The target is a DUF3757 domain-containing protein, possibly a single domain of it, and the binder is a nanobody.

Target sequence: MIKKIVCMCLLAAAGIAQAKADQGCPYPSSIRYVQGYFQATDGQVHWRSSEVGHRDFIDVFIGALFTPGKGQERVDGYLERCIYRTGGGQVVALRYGGSREVDSMSLTGTLHWRLASDAFGQPAYICQDSQPDNCSFTVRHSKP

Starting nanobody: EVQLVESGGGLVQAGGSLRLSCVASGISNRLNMMAWYRQPPGNERDWVATITIIGEASADSVKGRFTVSRDNAKNTLYLQMNSLEPEDTATYYCWDSERNIWGQGTLVTVSS

This is the structural model for those sequences.
Amino acid sequence: MIKKIVCMCLLAAAGIAQAKADQGCPYPSSIRYVQGYFQATDGQVHWRSSEVGHRDFIDVFIGALFTPGKGQERVDGYLERCIYRTGGGQVVALRYGGSREVDSMSLTGTLHWRLASDAFGQPAYICQDSQPDNCSFTVRHSKP
Amino acid sequence: EVQLVESGGGLVQAGGSLRLSCVASGISNRLNMMAWYRQPPGNERDWVATITIIGEASADSVKGRFTVSRDNAKNTLYLQMNSLEPEDTATYYCWDSERNIWGQGTLVTVSS
Repeated sequence: MIKKIVCMCLLAAAGIAQAKADQGCPYPSSIRYVQGYFQATDGQVHWRSSEVGHRDFIDVFIGALFTPGKGQERVDGYLERCIYRTGGGQVVALRYGGSREVDSMSLTGTLHWRLASDAFGQPAYICQDSQPDNCSFTVRHSKP
Repeated sequence: EVQLVESGGGLVQAGGSLRLSCVASGISNRLNMMAWYRQPPGNERDWVATITIIGEASADSVKGRFTVSRDNAKNTLYLQMNSLEPEDTATYYCWDSERNIWGQGTLVTVSS
């Protein structure tokens, strides 16, 4: 009984991987062109582009865009896209997805996210870092 | 919802210039990534240029001749096309990446 309680405490402590599931944009090397789309999969997380008419590869990470849900808040918003340049020079974006519905996303790595304005003067955060995992955020999933 | 309307197409001689406009209307708070595509007669739609709030890029075939820009005050995306060639003849489309919405297109015909 005590042994099982200690294991449950260890699982709760090890919940760092579940409770602090910080994510970043996928590295270019993890992105593949499959059936007309650039895609990356990490467990249950699926990143996918819009359709691209010809085969290419992802050359470099350009940056990431986050839309606040309210005002300029870094919590409870949405990561819109991770943005890349292809070998052919096209700019493409991958969107976060997966089997579980996303309730909201919140920024981490505060020094890497800079406040900017979108085309309509609304707040947006941008991250322009050579390391895509420095553009970090967390995801809150809807309950089943 | 959001509608995109292109304008500025027409007939132009080789070596000439045109500026295409794409006006976004309707309720939108997220126009962070937009692009121009073109469809030559009898061919597939090809990427021309993309603009985001963090930068822009153009296809190699138009690099140095075409420039994409944005006027946030007018909710308008532009494509400045210089040194036009007959192979630039196509219907040009504006695309909102966020909503996967296309405009109706504007025809550009470049004559020699």

The site lies mostly on target strands, combining hydrophobic residues (Ile62, Leu65, Ile83, Val91, Ile126) with charged ones (Glu80, Arg81, Arg95, Asp118), and includes a loop bearing Ala119 and Phe120. Numbering is sequential along each chain, not by antibody convention. Nothing here rests on binding measurements; every structure and effect is predicted.

## Mutant 1: position 98

In the binder's CDR3, glutamate 98 to lysine reverses a charge that pairs with target Arg81 but lies near the like-charged Glu80. The mutant scores far below the starting design, which remains the incumbent, the best design so far. No reliable binding pose emerges, possibly because this design loses its only salt bridge.

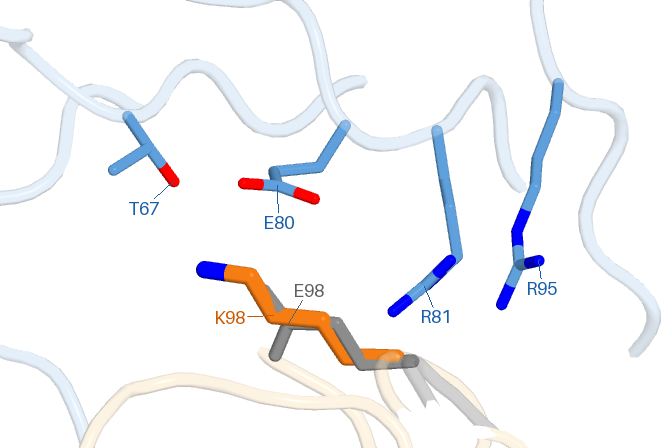
Glutamate 98 to lysine, overlaid on the earlier pose, with the old side chain gray, the new orange, and target residues including Glu80 and Arg81 blue. Throughout, dashed lines are the polar contacts of just the one model drawn; the discussion ignores those that don't recur across predictions.

## Mutant 2: position 52

Threonine 52 to tyrosine enlarges a CDR2 residue that grazes target Ile83. It is predicted to impair binding. The pose is uncertain, and the ring may lack room.

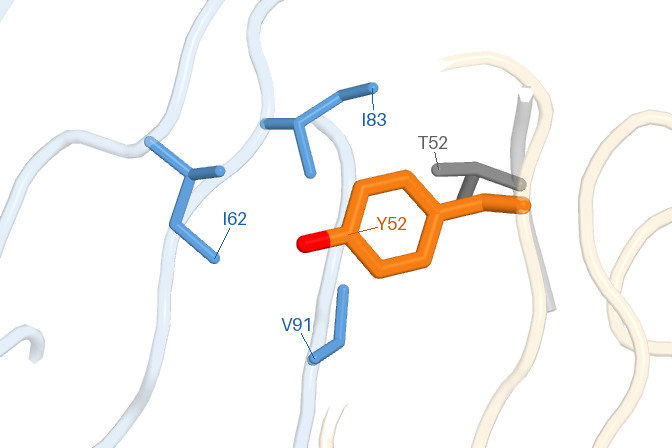
Threonine 52 to tyrosine, with target Ile62, Ile83 and Val91.

## Mutant 3: position 97

Serine 97 to glutamate alters a CDR3 residue just within reach of target Arg81 and Arg95. The mutant is predicted to bind far better and becomes the incumbent. Glu97 forms salt bridges with both arginines and hydrogen-bonds to target Ser50, so its length and negative charge probably suit this basic patch.

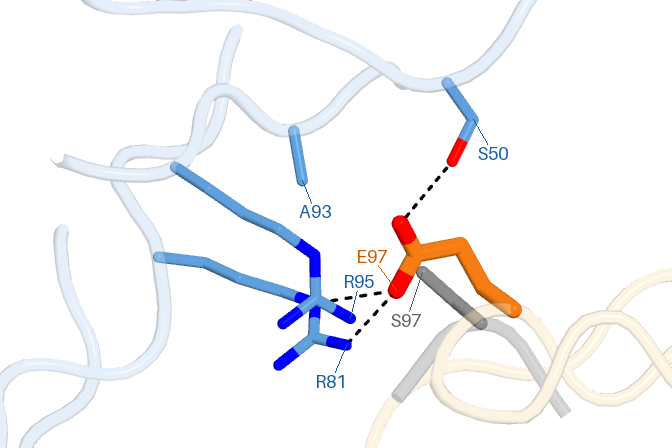
Serine 97 to glutamate, with target Ser50, Arg81 and Arg95.

## Mutant 4: position 52

Threonine 52 to lysine replaces a side chain now resting against target Ile83. The substitution is predicted to be strongly deleterious. No convincing complex results; a long, charged residue may fit poorly against this hydrophobic surface.

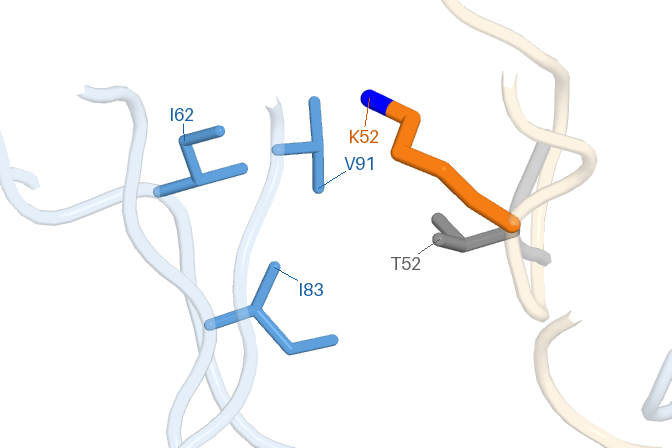
Threonine 52 to lysine, with target Ile62, Ile83 and Val91.

## Mutant 5: position 30

In CDR1, arginine 30 to histidine changes a residue that brushes target Asp118 and Phe120. The predicted effect is neutral, and the incumbent stands. His30 lies against Asp118, a contact that apparently brings little net gain.

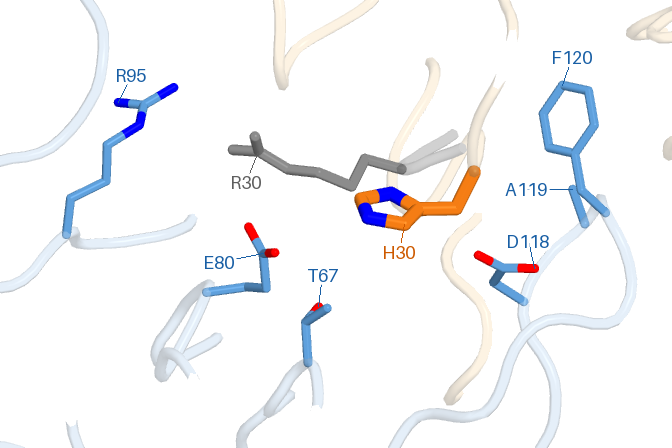
Arginine 30 to histidine, with target Asp118 and Phe120.

## Mutant 6: position 97

Glutamate 97 to leucine replaces the partner of target Ser50, Arg81 and Arg95. This mutant scores far below the incumbent. It cannot be placed reliably, probably because leucine offers the arginines no counter-charge.

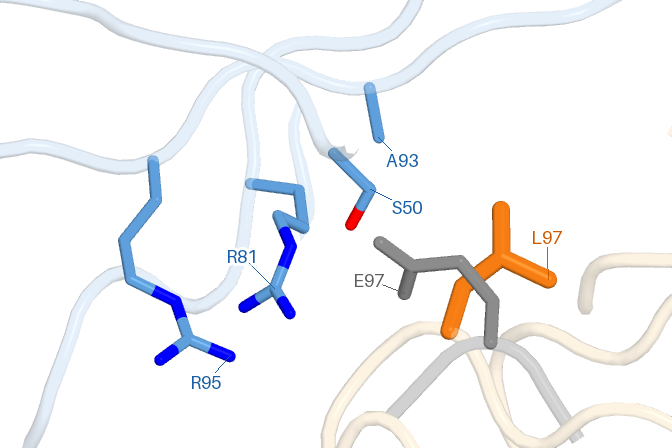
Glutamate 97 to leucine, with target Ser50, Arg81 and Arg95.

## Mutant 7: position 50

Threonine 50 to arginine lengthens a CDR2 residue lying against target Val91. Binding is predicted to be much worse. The pose is unresolved, and a bulky cation may be hard to bury beside valine.

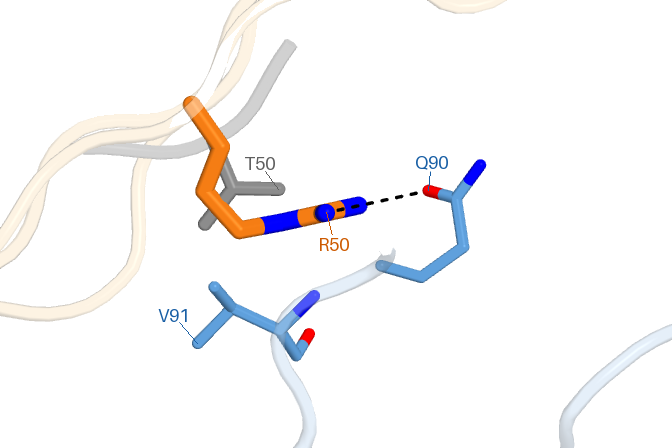
Threonine 50 to arginine, with target Gln90 and Val91.

## Mutant 8: positions 31, 32, 52, 97

This mutant combines leucine 31 to proline, asparagine 32 to arginine, threonine 52 to aspartate and glutamate 97 to proline. On the target, Leu31 meets Phe120, Asn32 skims Leu65, Asp118 and Ala119, Thr52 meets Ile83, and Glu97 holds both arginines. The set is predicted to impair binding severely, leaving no dependable pose. Losing Glu97 could suffice, but the effects are not separable.

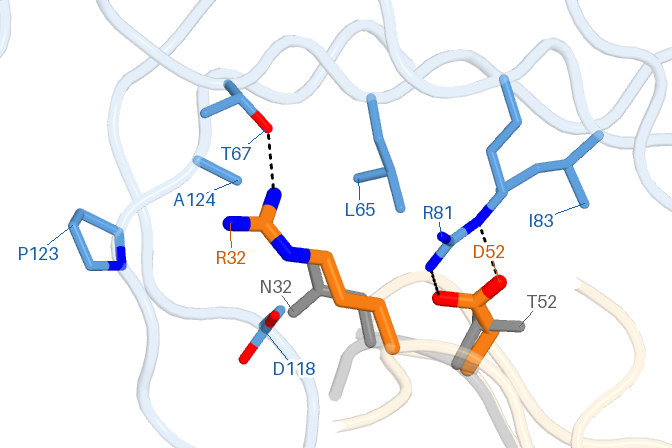
Asparagine 32 to arginine and threonine 52 to aspartate, with target Leu65, Ile83 and Asp118.

## Mutant 9: positions 27, 29, 30, 50

Isoleucine 27 to valine, asparagine 29 to glutamate and arginine 30 to lysine accompany threonine 50 to leucine. Ile27 contacts target Phe120, which Asn29 and Arg30 only graze, while Thr50 contacts target Val91. The combination scores far below the incumbent. Without a trustworthy pose, the contacts cannot identify a cause.

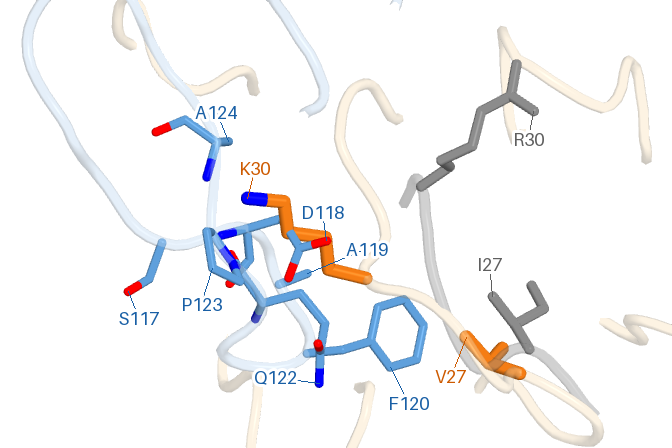
Arginine 30 to lysine and isoleucine 27 to valine, overlaid on the earlier pose, with target Asp118 and Phe120.

## Mutant 10: position 50

Threonine 50 to methionine gives target Val91 a longer, nonpolar neighbor. The mutant is predicted to bind worse. Met50 keeps that contact, but binder Met33 shifts from target Val91 and Val92 to Ile83, which binder Thr52 no longer meets. The extra bulk seems to disturb nearby packing.

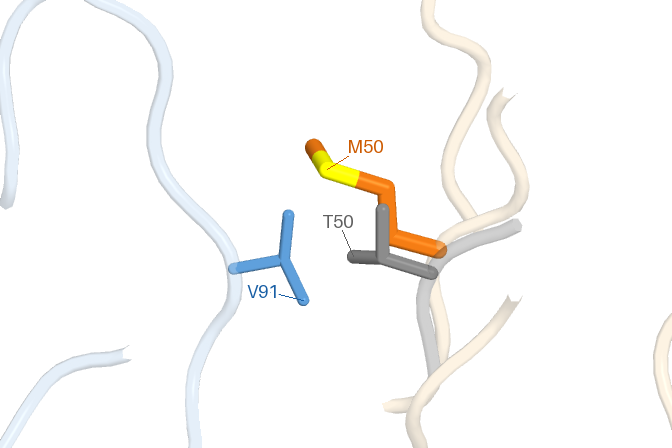
Threonine 50 to methionine, with target Val91.

## Mutant 11: position 50

Threonine 50 to proline changes the same partner of target Val91. The predicted effect is strongly deleterious. No clear pose is found; proline, which lacks a backbone hydrogen-bond donor, may distort the start of CDR2.

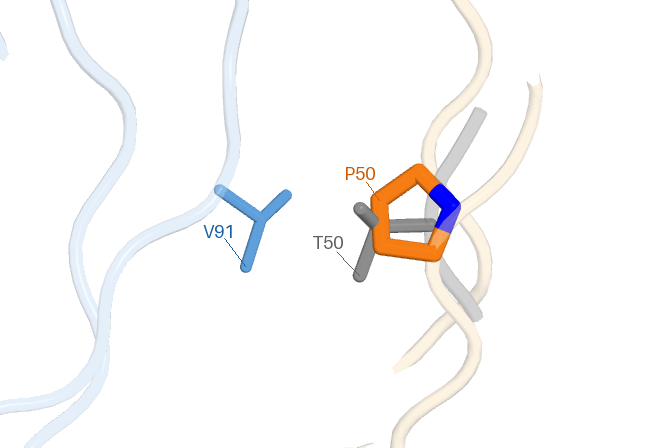
Threonine 50 to proline, with target Val91.

## Mutant 12: positions 27, 53, 56, 97

Here isoleucine 27 to leucine joins isoleucine 53 to valine, glutamate 56 to phenylalanine and glutamate 97 to leucine. On the target, Ile27 touches Phe120, Ile53 touches Leu65, Asp118 and Ile126, and Glu97 bridges the arginines; binder Glu56 has no steady partner. The mutant scores far below the incumbent, and its placement is uncertain. Leu97 is a likely cause, having scored far lower on its own.

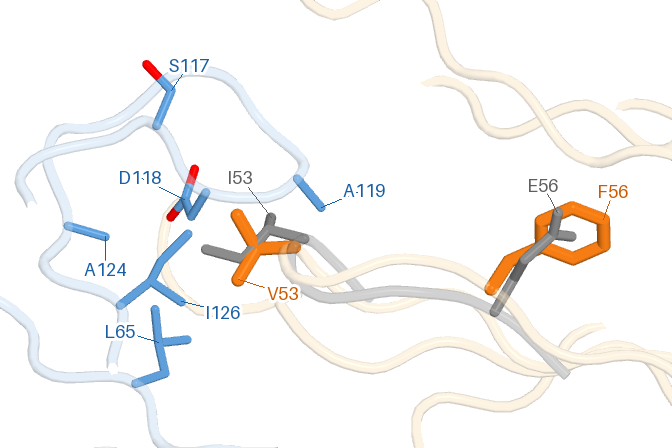
Isoleucine 53 to valine and glutamate 56 to phenylalanine, with target Leu65, Asp118 and Ile126.

## Mutant 13: position 54

Isoleucine 54 to phenylalanine enlarges a CDR2 residue that contacts target Ile62, Gly63, Leu65, Ile83, Ile126 and Gln128. It is predicted to improve binding, and this mutant becomes the incumbent. Phe54 keeps most of these contacts and adds target Ala64, although the Leu65 contact and a backbone hydrogen bond to Gln128 disappear. The ring probably fills this largely hydrophobic patch more fully.

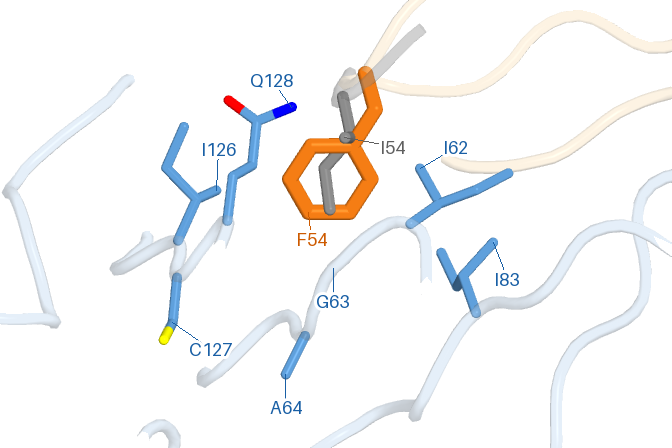
Isoleucine 54 to phenylalanine, with target Ile62, Ala64, Ile83 and Ile126.

## Mutant 14: position 33

Methionine 33 to valine shortens a CDR1 residue lying along target Val91, Val92 and Ala93. The mutant scores about level with the incumbent and is not kept. Val33 merely brushes target Ile83, and the contacts do not explain why the lost packing costs so little.

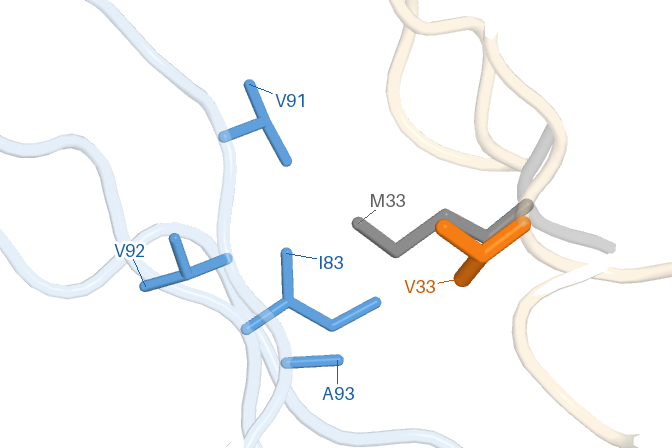
Methionine 33 to valine, with target Ile83, Val91, Val92 and Ala93.

## Mutant 15: position 97

Glutamate 97 to proline, now alone, replaces the acid paired with target Arg81 and Arg95. The mutant is predicted to bind far worse. Pro97 makes a backbone hydrogen bond to target Ser50, apparently a poor exchange for two salt bridges.

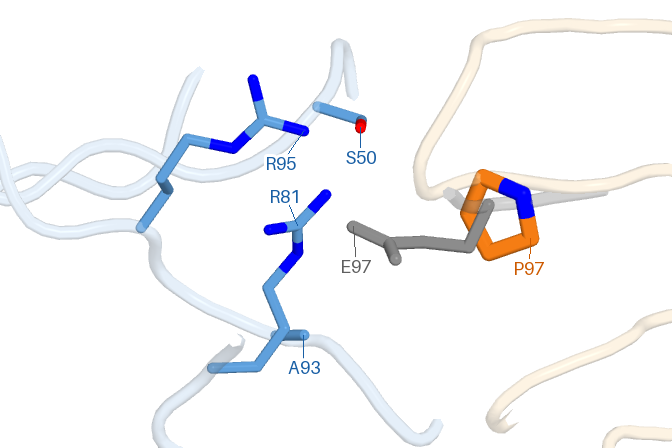
Glutamate 97 to proline, with target Ser50, Arg81 and Arg95.

## Mutant 16: position 53

Isoleucine 53 to arginine puts a charge where CDR2 meets target Leu65 and Ile126. The substitution is predicted to be deleterious. Arg53 gains a salt bridge to target Asp118, a hydrogen bond to the Gln122 backbone and contact with Phe120, but leaves Ile126. Binder Ile27 and Asn75 also lose target Phe120, so lost packing may outweigh the polar gains.

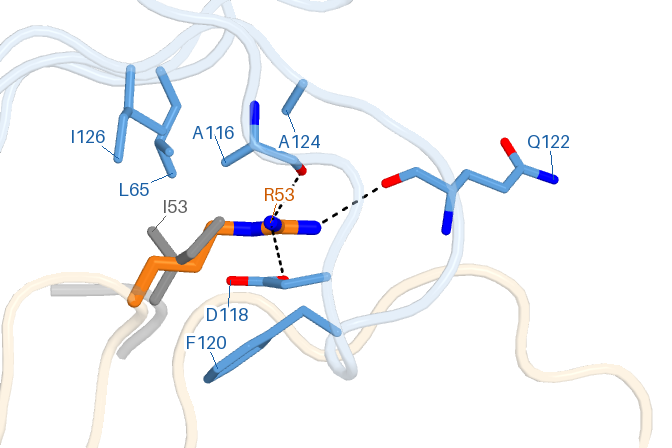
Isoleucine 53 to arginine, with target Leu65, Asp118, Phe120 and Ile126.

## Mutant 17: positions 29, 30, 54, 100

The substitutions are asparagine 29 to aspartate, arginine 30 to aspartate, phenylalanine 54 to tyrosine and asparagine 100 to tyrosine. In the incumbent, Asn29 skims target Phe120, Arg30 now pairs with target Glu80, Phe54 covers the hydrophobic patch, and Asn100 has no steady partner. Predicted binding is far worse, with no reliable pose. Added acids near target carboxylates, or a buried hydroxyl at position 54, could contribute, but neither is tested alone.

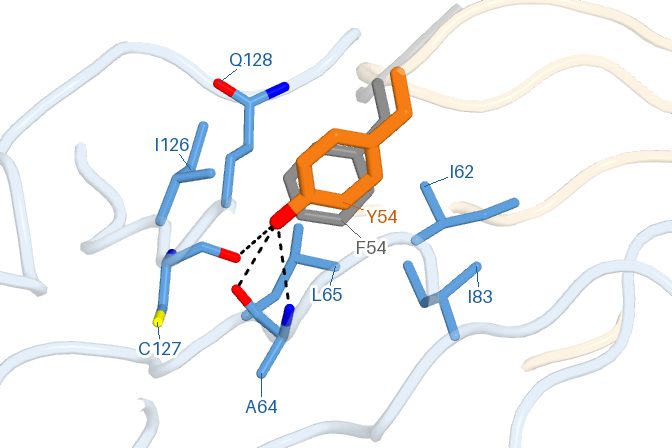
Phenylalanine 54 to tyrosine, with target Ile62, Ile83 and Ile126.

## Mutant 18: positions 30, 31, 58, 98

Arginine 30 to serine and leucine 31 to phenylalanine accompany serine 58 to tyrosine and glutamate 98 to arginine. On the target, Arg30 pairs with Glu80, Leu31 touches Phe120, and Glu98 pairs with Arg81 close to Glu80; binder Ser58 makes no lasting contact. The mutant scores above the incumbent and replaces it.

Ser30 meets target Asp118 and hydrogen-bonds to the Ala119 backbone, while Phe31 settles against target Leu65, Ala116, Ser117, Asp118 and Ala124. Tyr58 finds no steady partner, and Arg98 forms a salt bridge with target Glu80. Unlike the earlier Lys98, this cation may be accommodated because binder Glu97 now engages target Arg81. No single substitution can take the credit.

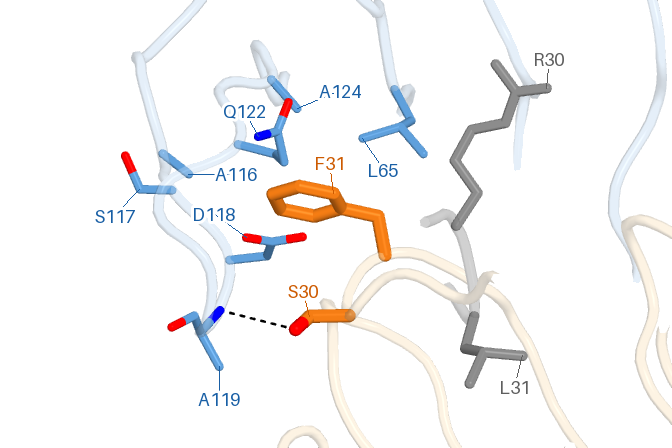
Leucine 31 to phenylalanine and arginine 30 to serine, with the old binder overlaid on the new pose near target Leu65, Asp118 and Ala119.

## What the target wants

Mutant 18 is the best design overall, scoring far above the start with a confidently modelled interface. It carries Ser30, Phe31, Phe54, Tyr58, Glu97 and Arg98.

Final nanobody: EVQLVESGGGLVQAGGSLRLSCVASGISNSFNMMAWYRQPPGNERDWVATITIFGEAYADSVKGRFTVSRDNAKNTLYLQMNSLEPEDTATYYCWDERRNIWGQGTLVTVSS

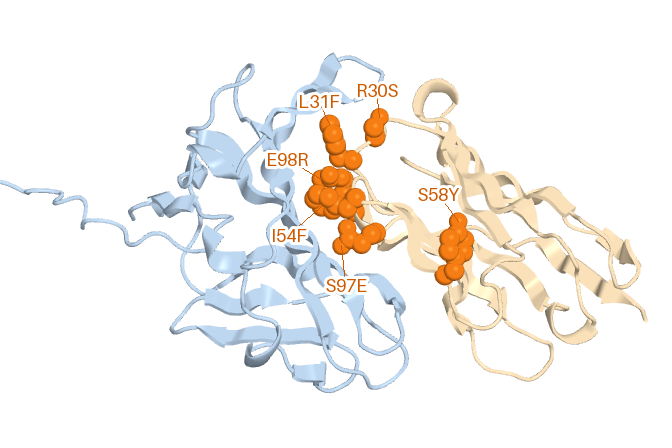
The final complex, with the target pale blue, the binder pale orange, and side chains that differ from the start as orange spheres.

The predictions most clearly favor glutamate at binder position 97, facing target Arg81 and Arg95, followed by a nonpolar aromatic ring at 54, over target Ile62, Ile83 and Ile126. They also favor, though only as a group, a small polar residue at 30, an aromatic at 31 and arginine at 98 opposite target Glu80. Binder Tyr37, Trp47 and Trp95 add contacts but remain untested, while position 33 tolerates methionine or valine.

Compact threonines at binder positions 50 and 52 and hydrophobic isoleucine at 53 are preferred over the alternatives tried. The predictions argue against bulk or charge at 50 and 52, proline at 50, arginine at 53, removing the acid at 97, and lysine at 98 when that acid is absent.